User: The target is a DUF5659 domain-containing protein, possibly just one domain of it: MNNKESKVIVTDKTQLIYLTSKGIKPNDVNRVGNQVQVTYNYDEYFKKANLDFMTDSQFKDYRMAEKTVEQLLRTTI
The starting nanobody, numbered sequentially along its chain, is: QVQLVESGGALVQPGGSLRLSCAASGFTFEYGLMRWYRQAPGKEREWVAGMLVFDGTTSYEDSVKGRFTISRDDARNTVYLQMNSLKPEDTAVYYCNVREGDEYWGQGTQVTVSS

The two are predicted to dock like this:
Amino acid sequence: MNNKESKVIVTDKTQLIYLTSKGIKPNDVNRVGNQVQVTYNYDEYFKKANLDFMTDSQFKDYRMAEKTVEQLLRTTI
Amino acid sequence: QVQLVESGGALVQPGGSLRLSCAASGFTFEYGLMRWYRQAPGKEREWVAGMLVFDGTTSYEDSVKGRFTISRDDARNTVYLQMNSLKPEDTAVYYCNVREGDEYWGQGTQVTVSS
């Protein structure tokens, strides 16, 4: 039996929120003891999203825009 | 209680090598992310290297690619950062970071690269 199909568990809320924001849908959600485990199929989209999440780059554009708007509001009469 | 404790920071000459360790206690790595960050004086903390726990895939910030290697030893519950060909611009406090159910940080270890 070939079990090369990968299933991956994610338990971190911030990571789950990021994956959801990228339209990545889980296979299943289970409670195991006191922990909620969300299962995903491994694929290139899932892997790429987690690599992007790992670098903290997910909020970079927003933070740059936020600083720009803050400066505009401070300097406009 | 969950703790991450970094060690291995030192003063080294340019071109030298160091290995940083991050020992975890209070849980074992099963899911999530393992990362190293660094913060130079007067600068924002920046991501340096990371590993996806589920398949061991590693990723590196461009300026350290080919010089730094993140790895783990599950028996010792420890994450490593092997740093080779060190440069003065690598001088910083290095922080271990783990996301598994929550986010955890170590206290940091100082690396100084100076001739």
Where do they meet?

Advisor: The site spans the target's strand and loop from Val8 to Asp12, helical residues including Thr14 and Lys47 through Thr55, and loop residues Tyr42 and Asp56. All three nanobody CDR loops and some framework residues reach it. Every structure and effect on binding here is a computer prediction, not a measurement.

User: The first step is Leu52Asn in CDR2, where leucine rests against the target's Asn50, Leu51 and Met54. What happens?

Advisor: It scores far below the starting design, with no reliable pose. A polar amide probably suits this largely greasy patch poorly.

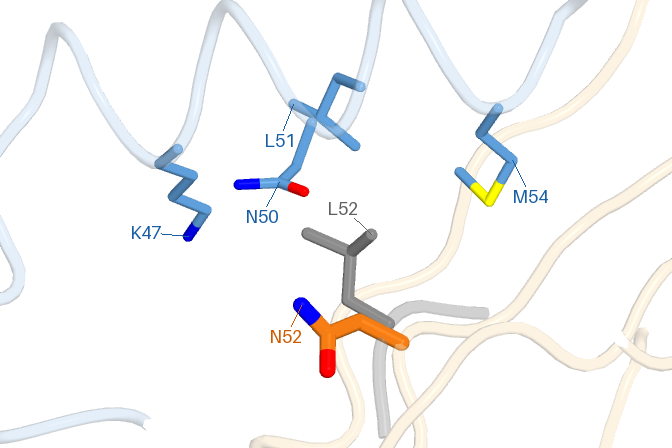
Leu52Asn is overlaid on the earlier pose near target Lys47, Asn50, Leu51 and Met54, with the old side chain gray, the new orange and the target blue. Here and below, any dashes link polar atoms that lie close in one sampled model; the discussion ignores those that don't recur across predictions.

User: What about Leu52Trp with Phe54Tyr? That CDR2 phenylalanine touches target Val8 and Tyr42.

Advisor: The pair is inferior by the score, and its placement is uncertain. Either the added bulk or the new hydroxyl could be responsible.

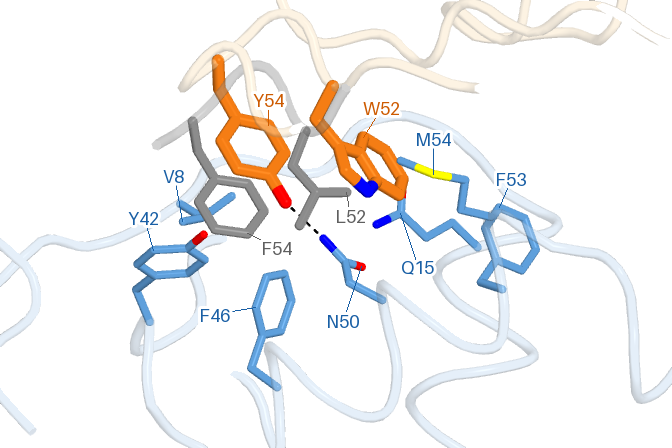
Leu52Trp and Phe54Tyr are shown with target Val8, Tyr42, Phe46, Asn50 and Met54.

User: And Leu52Met with Tyr31Phe? The CDR1 tyrosine lies against target Ile9 and Thr11.

Advisor: This scores below the start and yields no dependable pose. Both substitutions are conservative, and their effects cannot be separated here.

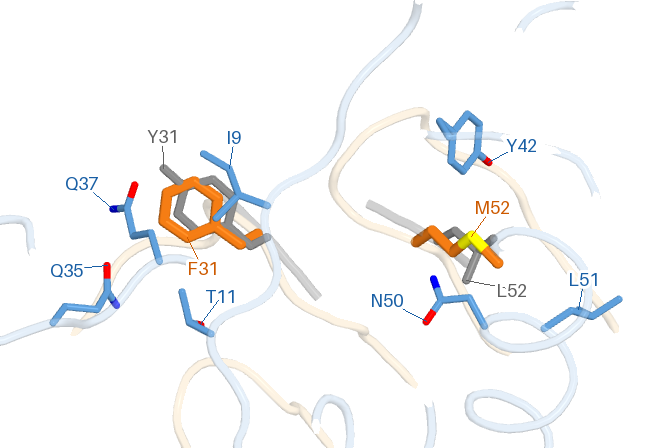
Tyr31Phe and Leu52Met appear with target Ile9, Thr11, Asn50 and Leu51.

User: Gly50 in CDR2 only grazes target Met54. How does Gly50Arg fare?

Advisor: It falls far below the start by the score, without a credible pose. There may be no room for a long, charged side chain beside that methionine.

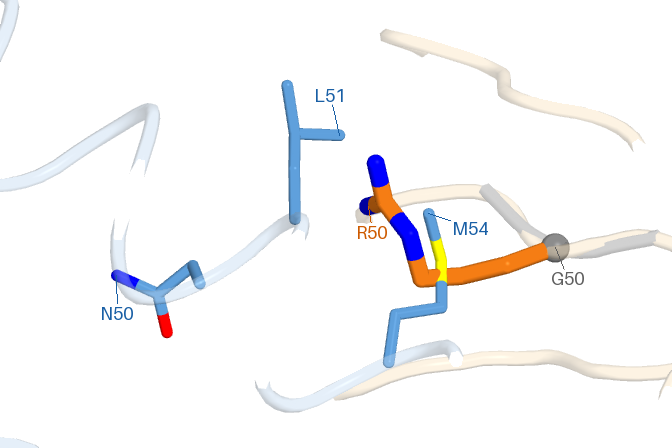
Gly50Arg is overlaid on the earlier pose by target Asn50, Leu51 and Met54.

User: Next come Leu33Gln and Arg99Gly. Leu33 in CDR1 contacts target Phe53 and Met54. Arg99 in CDR3 forms a salt bridge with target Asp12, hydrogen-bonds to Thr14 and leans on Phe53.

Advisor: Together they score far below the start, and no pose is trustworthy. Losing either the hydrophobic contact or the charge pair could explain it.

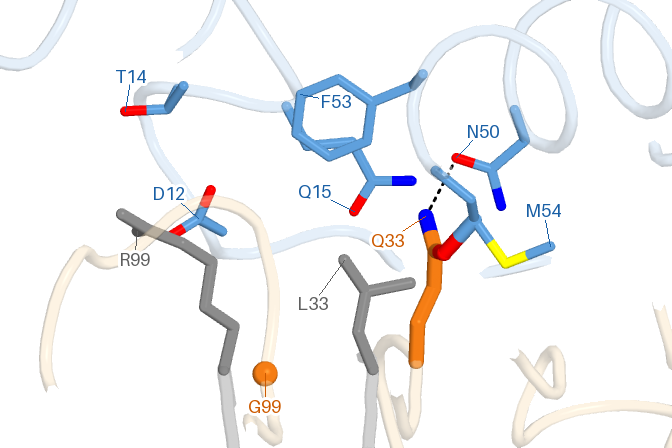
Leu33Gln and Arg99Gly are drawn with target Asp12, Thr14, Phe53 and Met54.

User: What does Arg99Glu do alone, replacing that partner of target Asp12?

Advisor: It is far inferior by the score, with the pose unresolved. The reversed charge would probably turn attraction to Asp12 into repulsion.

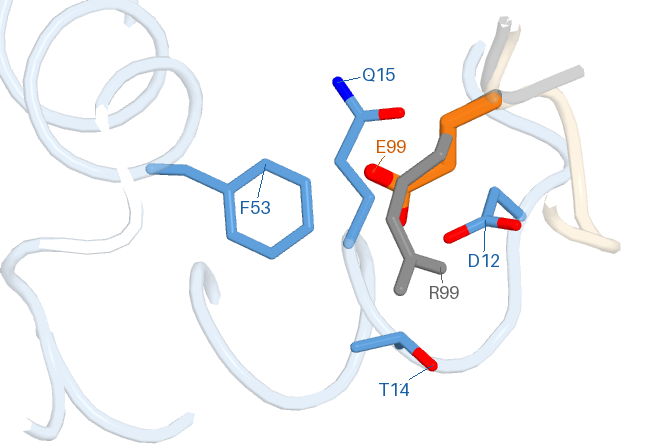
Arg99Glu is overlaid on the earlier pose near target Asp12, Thr14 and Phe53.

User: What about Phe54Leu, replacing the ring against target Val8 and Tyr42?

Advisor: It scores below the start and has no convincing pose. Leucine is hydrophobic too, but may cover too little of this surface.

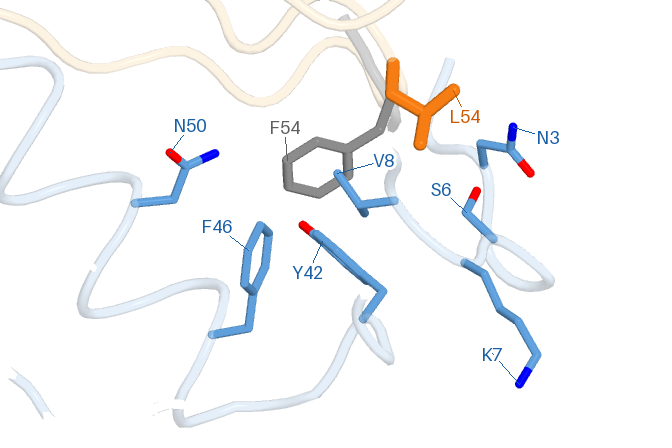
Phe54Leu is shown among target Val8, Tyr42, Phe46 and Asn50.

User: And Phe54Trp, at that same contact with target Val8 and Tyr42?

Advisor: It scores above the start and becomes the incumbent, the best design so far. Tryptophan keeps both contacts, reaches target Val10, Phe46 and Asn50, and hydrogen-bonds to the backbone of Ile9. The larger ring probably fills the space better while its NH satisfies the strand. Elsewhere, binder Asp55 now touches target Tyr42, and binder Asp102 sits near the like-charged target Asp12.

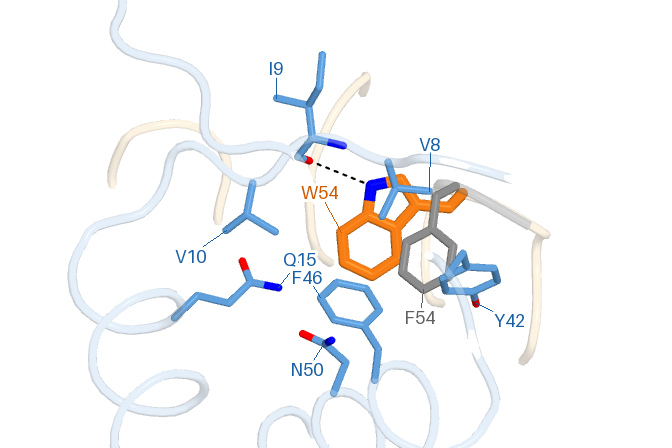
Phe54Trp is shown with target Val8, Ile9, Val10, Tyr42, Phe46 and Asn50.

User: With Trp54 carried forward, what does Arg99Tyr do where arginine meets target Asp12, Thr14 and Phe53?

Advisor: The variant scores far below the incumbent and cannot be placed reliably. Tyrosine can pack and hydrogen-bond, so the missing positive charge is a plausible cause, as with glycine and glutamate here.

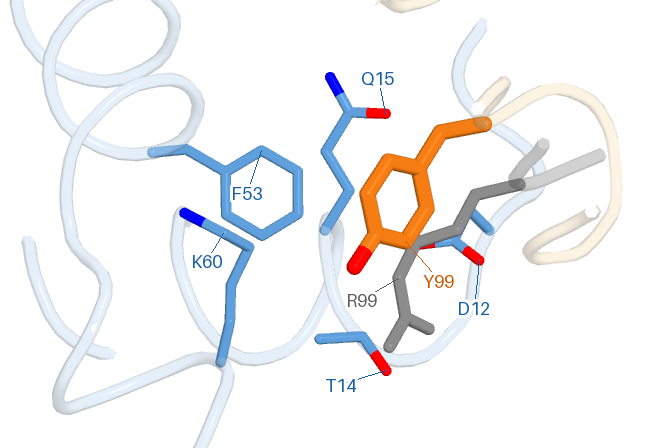
Arg99Tyr appears with target Asp12, Thr14 and Phe53.

User: How about Leu33Glu with Gly50Asp? The leucine covers target Phe53 and Met54, and the glycine brushes Met54.

Advisor: By the score they are far inferior, with no settled pose. Burying carboxylates against hydrophobic side chains is probably costly, though neither substitution is isolated.

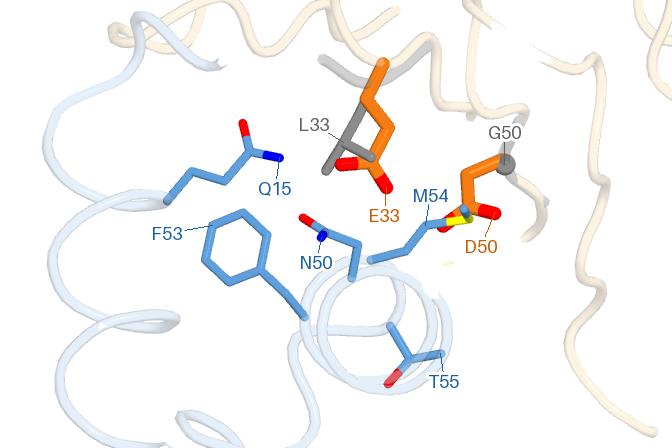
Leu33Glu and Gly50Asp are overlaid on the earlier pose by target Asn50, Phe53 and Met54.

User: Then Tyr31Asn with Glu100Gln? The tyrosine contacts target Ile9 and Thr11, while Glu100 in CDR3 just skims Thr11.

Advisor: This pair is superior by the score and becomes the incumbent. Asn31 keeps both contacts and adds a hydrogen bond to target Thr11, Gln100 remains peripheral, and binder Thr57 gains contact with target Leu51. The new bond may help, as may removing a negative charge near target Asp12, but the credit cannot be divided.

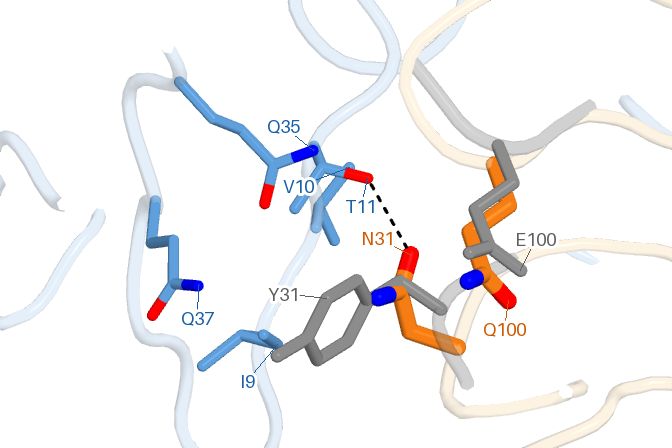
Tyr31Asn and Glu100Gln are drawn with target Ile9, Val10 and Thr11.

User: On that incumbent, what about Leu52Met alone? The leucine now touches target Lys47, Asn50, Leu51 and Met54.

Advisor: It scores below the incumbent. Methionine keeps those neighbors and adds target Tyr42, while binder Thr57 loses target Leu51. The contacts do not clearly explain the drop, though branched leucine may fit more snugly than a flexible chain.

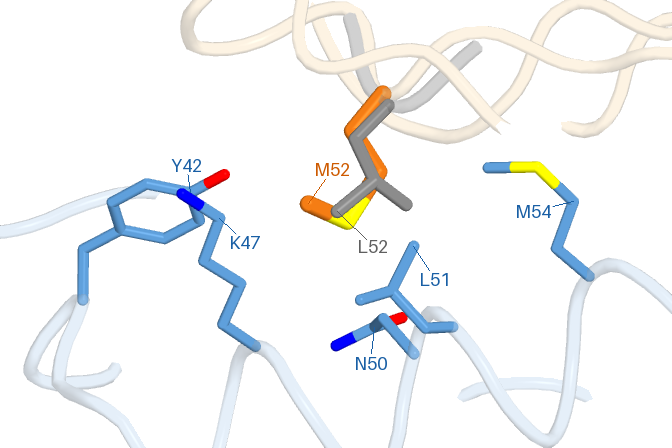
Leu52Met is shown with target Tyr42, Lys47, Asn50, Leu51 and Met54.

User: Now take Leu52Glu at that patch with Asp55Glu. The CDR2 aspartate forms a salt bridge with target Lys47 and hydrogen-bonds to Tyr42.

Advisor: The result is far inferior by the score and lacks a reliable pose. A charge at binder position 52 probably disrupts hydrophobic packing, consistent with the asparagine result. The effect of lengthening Asp55 remains unknown.

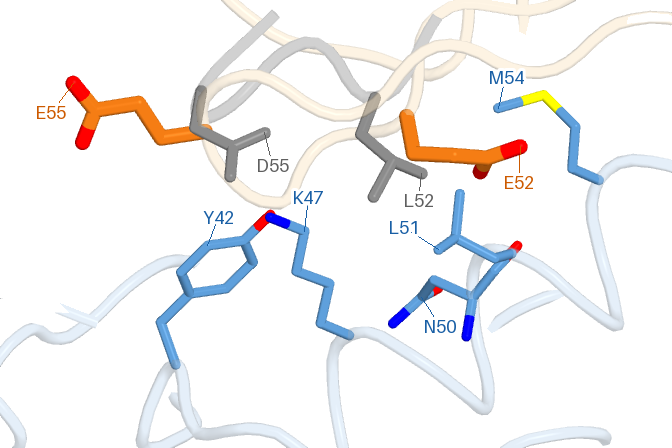
Leu52Glu and Asp55Glu are overlaid on the earlier pose near target Tyr42, Lys47, Leu51 and Met54.

User: Gly32 in CDR1 makes only glancing contact with target Gln15. What does Gly32Gln bring?

Advisor: It scores far below the incumbent. Glutamine hydrogen-bonds to the backbone of target Ile9, but binder Trp54 loses its own bond there. Binder Asn31 also loses its bond to target Thr11, and binder Thr57 leaves target Leu51. The new side chain seems to unsettle more than it adds.

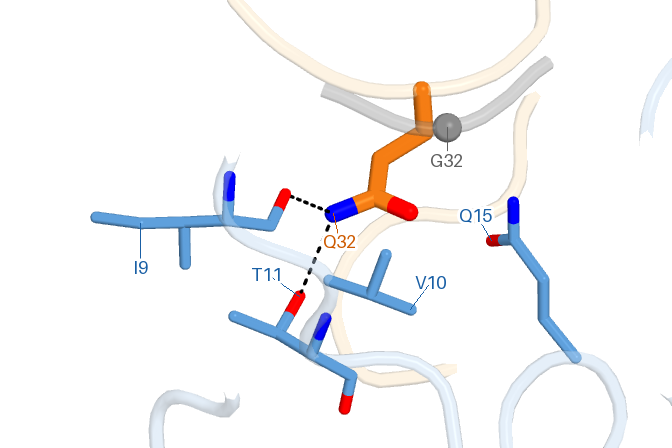
Gly32Gln appears with target Ile9, Val10, Thr11 and Gln15.

User: What of Thr57Gln with Gly101Arg? Thr57 in CDR2 hydrogen-bonds to target Lys47 and touches Leu51, while the backbone of Gly101 in CDR3 bonds to target Thr11.

Advisor: They land far below the incumbent by the score, with no dependable placement. Either larger side chain might disturb a close hydrogen bond.

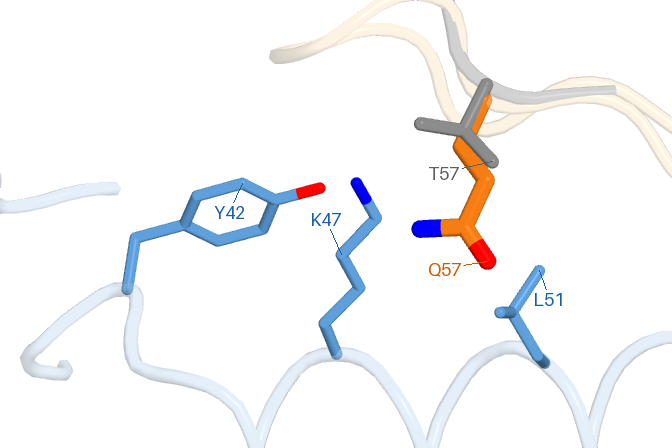
Thr57Gln is overlaid on the earlier pose beside target Tyr42, Lys47 and Leu51.

User: And Arg35Glu with Gly101Asn? Arg35 in CDR1 pairs with target Asp56, packs against Met54 and bonds to its backbone, and Gly101 has that bond to target Thr11.

Advisor: This combination is far inferior by the score, and its pose is uncertain. Glutamate would likely repel Asp56 and could not donate the backbone hydrogen bond, although replacing the glycine may also contribute.

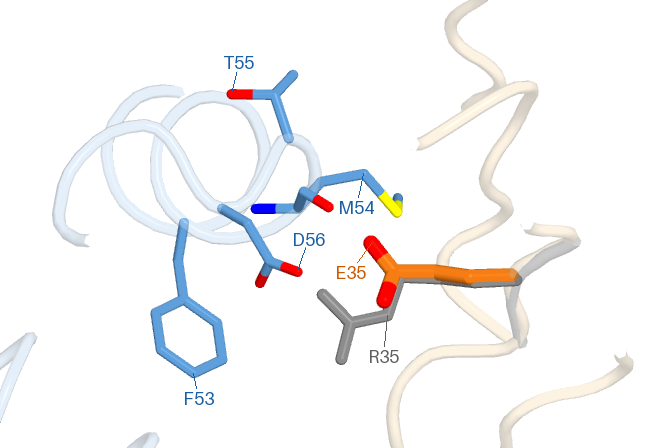
Arg35Glu is overlaid on the earlier pose near target Phe53, Met54, Thr55 and Asp56.

User: Which design comes out best overall?

Advisor: The one carrying Tyr31Asn, Phe54Trp and Glu100Gln. It scores far above the start, and its interface is predicted with moderate confidence.
Its sequence is: QVQLVESGGALVQPGGSLRLSCAASGFTFENGLMRWYRQAPGKEREWVAGMLVWDGTTSYEDSVKGRFTISRDDARNTVYLQMNSLKPEDTAVYYCNVRQGDEYWGQGTQVTVSS

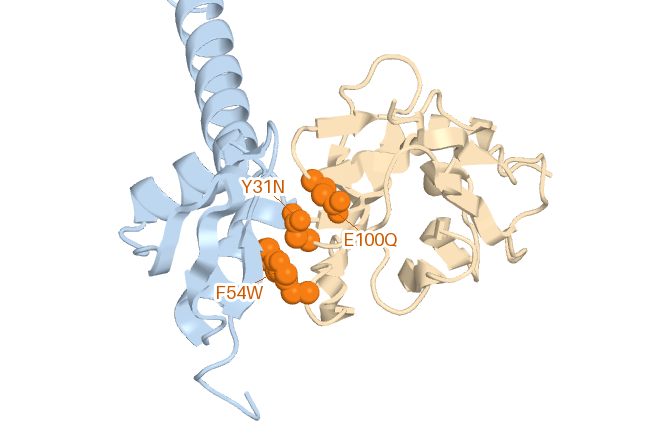
The final complex shows the target in pale blue, the binder in pale orange and the changed side chains as orange spheres.

User: What does this target want from a binder?

Advisor: The predictions favor hydrophobic cover for the target's helix around Leu51, Phe53 and Met54, supplied by binder Leu33, Leu52 and framework Trp47. They also favor a large aromatic at binder position 54, with tryptophan reaching target Val8, Val10, Tyr42 and Phe46 and bonding to the strand.

Complementary charges surround this core: binder Arg99 with target Asp12, binder Arg35 with target Asp56, and binder Asp55 with target Lys47. Of these, only Arg99 is tested alone. Binder Asn31 and the Gly101 backbone offer hydrogen bonds to target Thr11, though Asn31's apparent benefit is shared with Gln100.

The predictions disfavor polar or charged residues on the hydrophobic patch, losing the positive charge at binder position 99, shrinking the ring at 54, and putting long side chains in place of binder Gly32 or Gly50.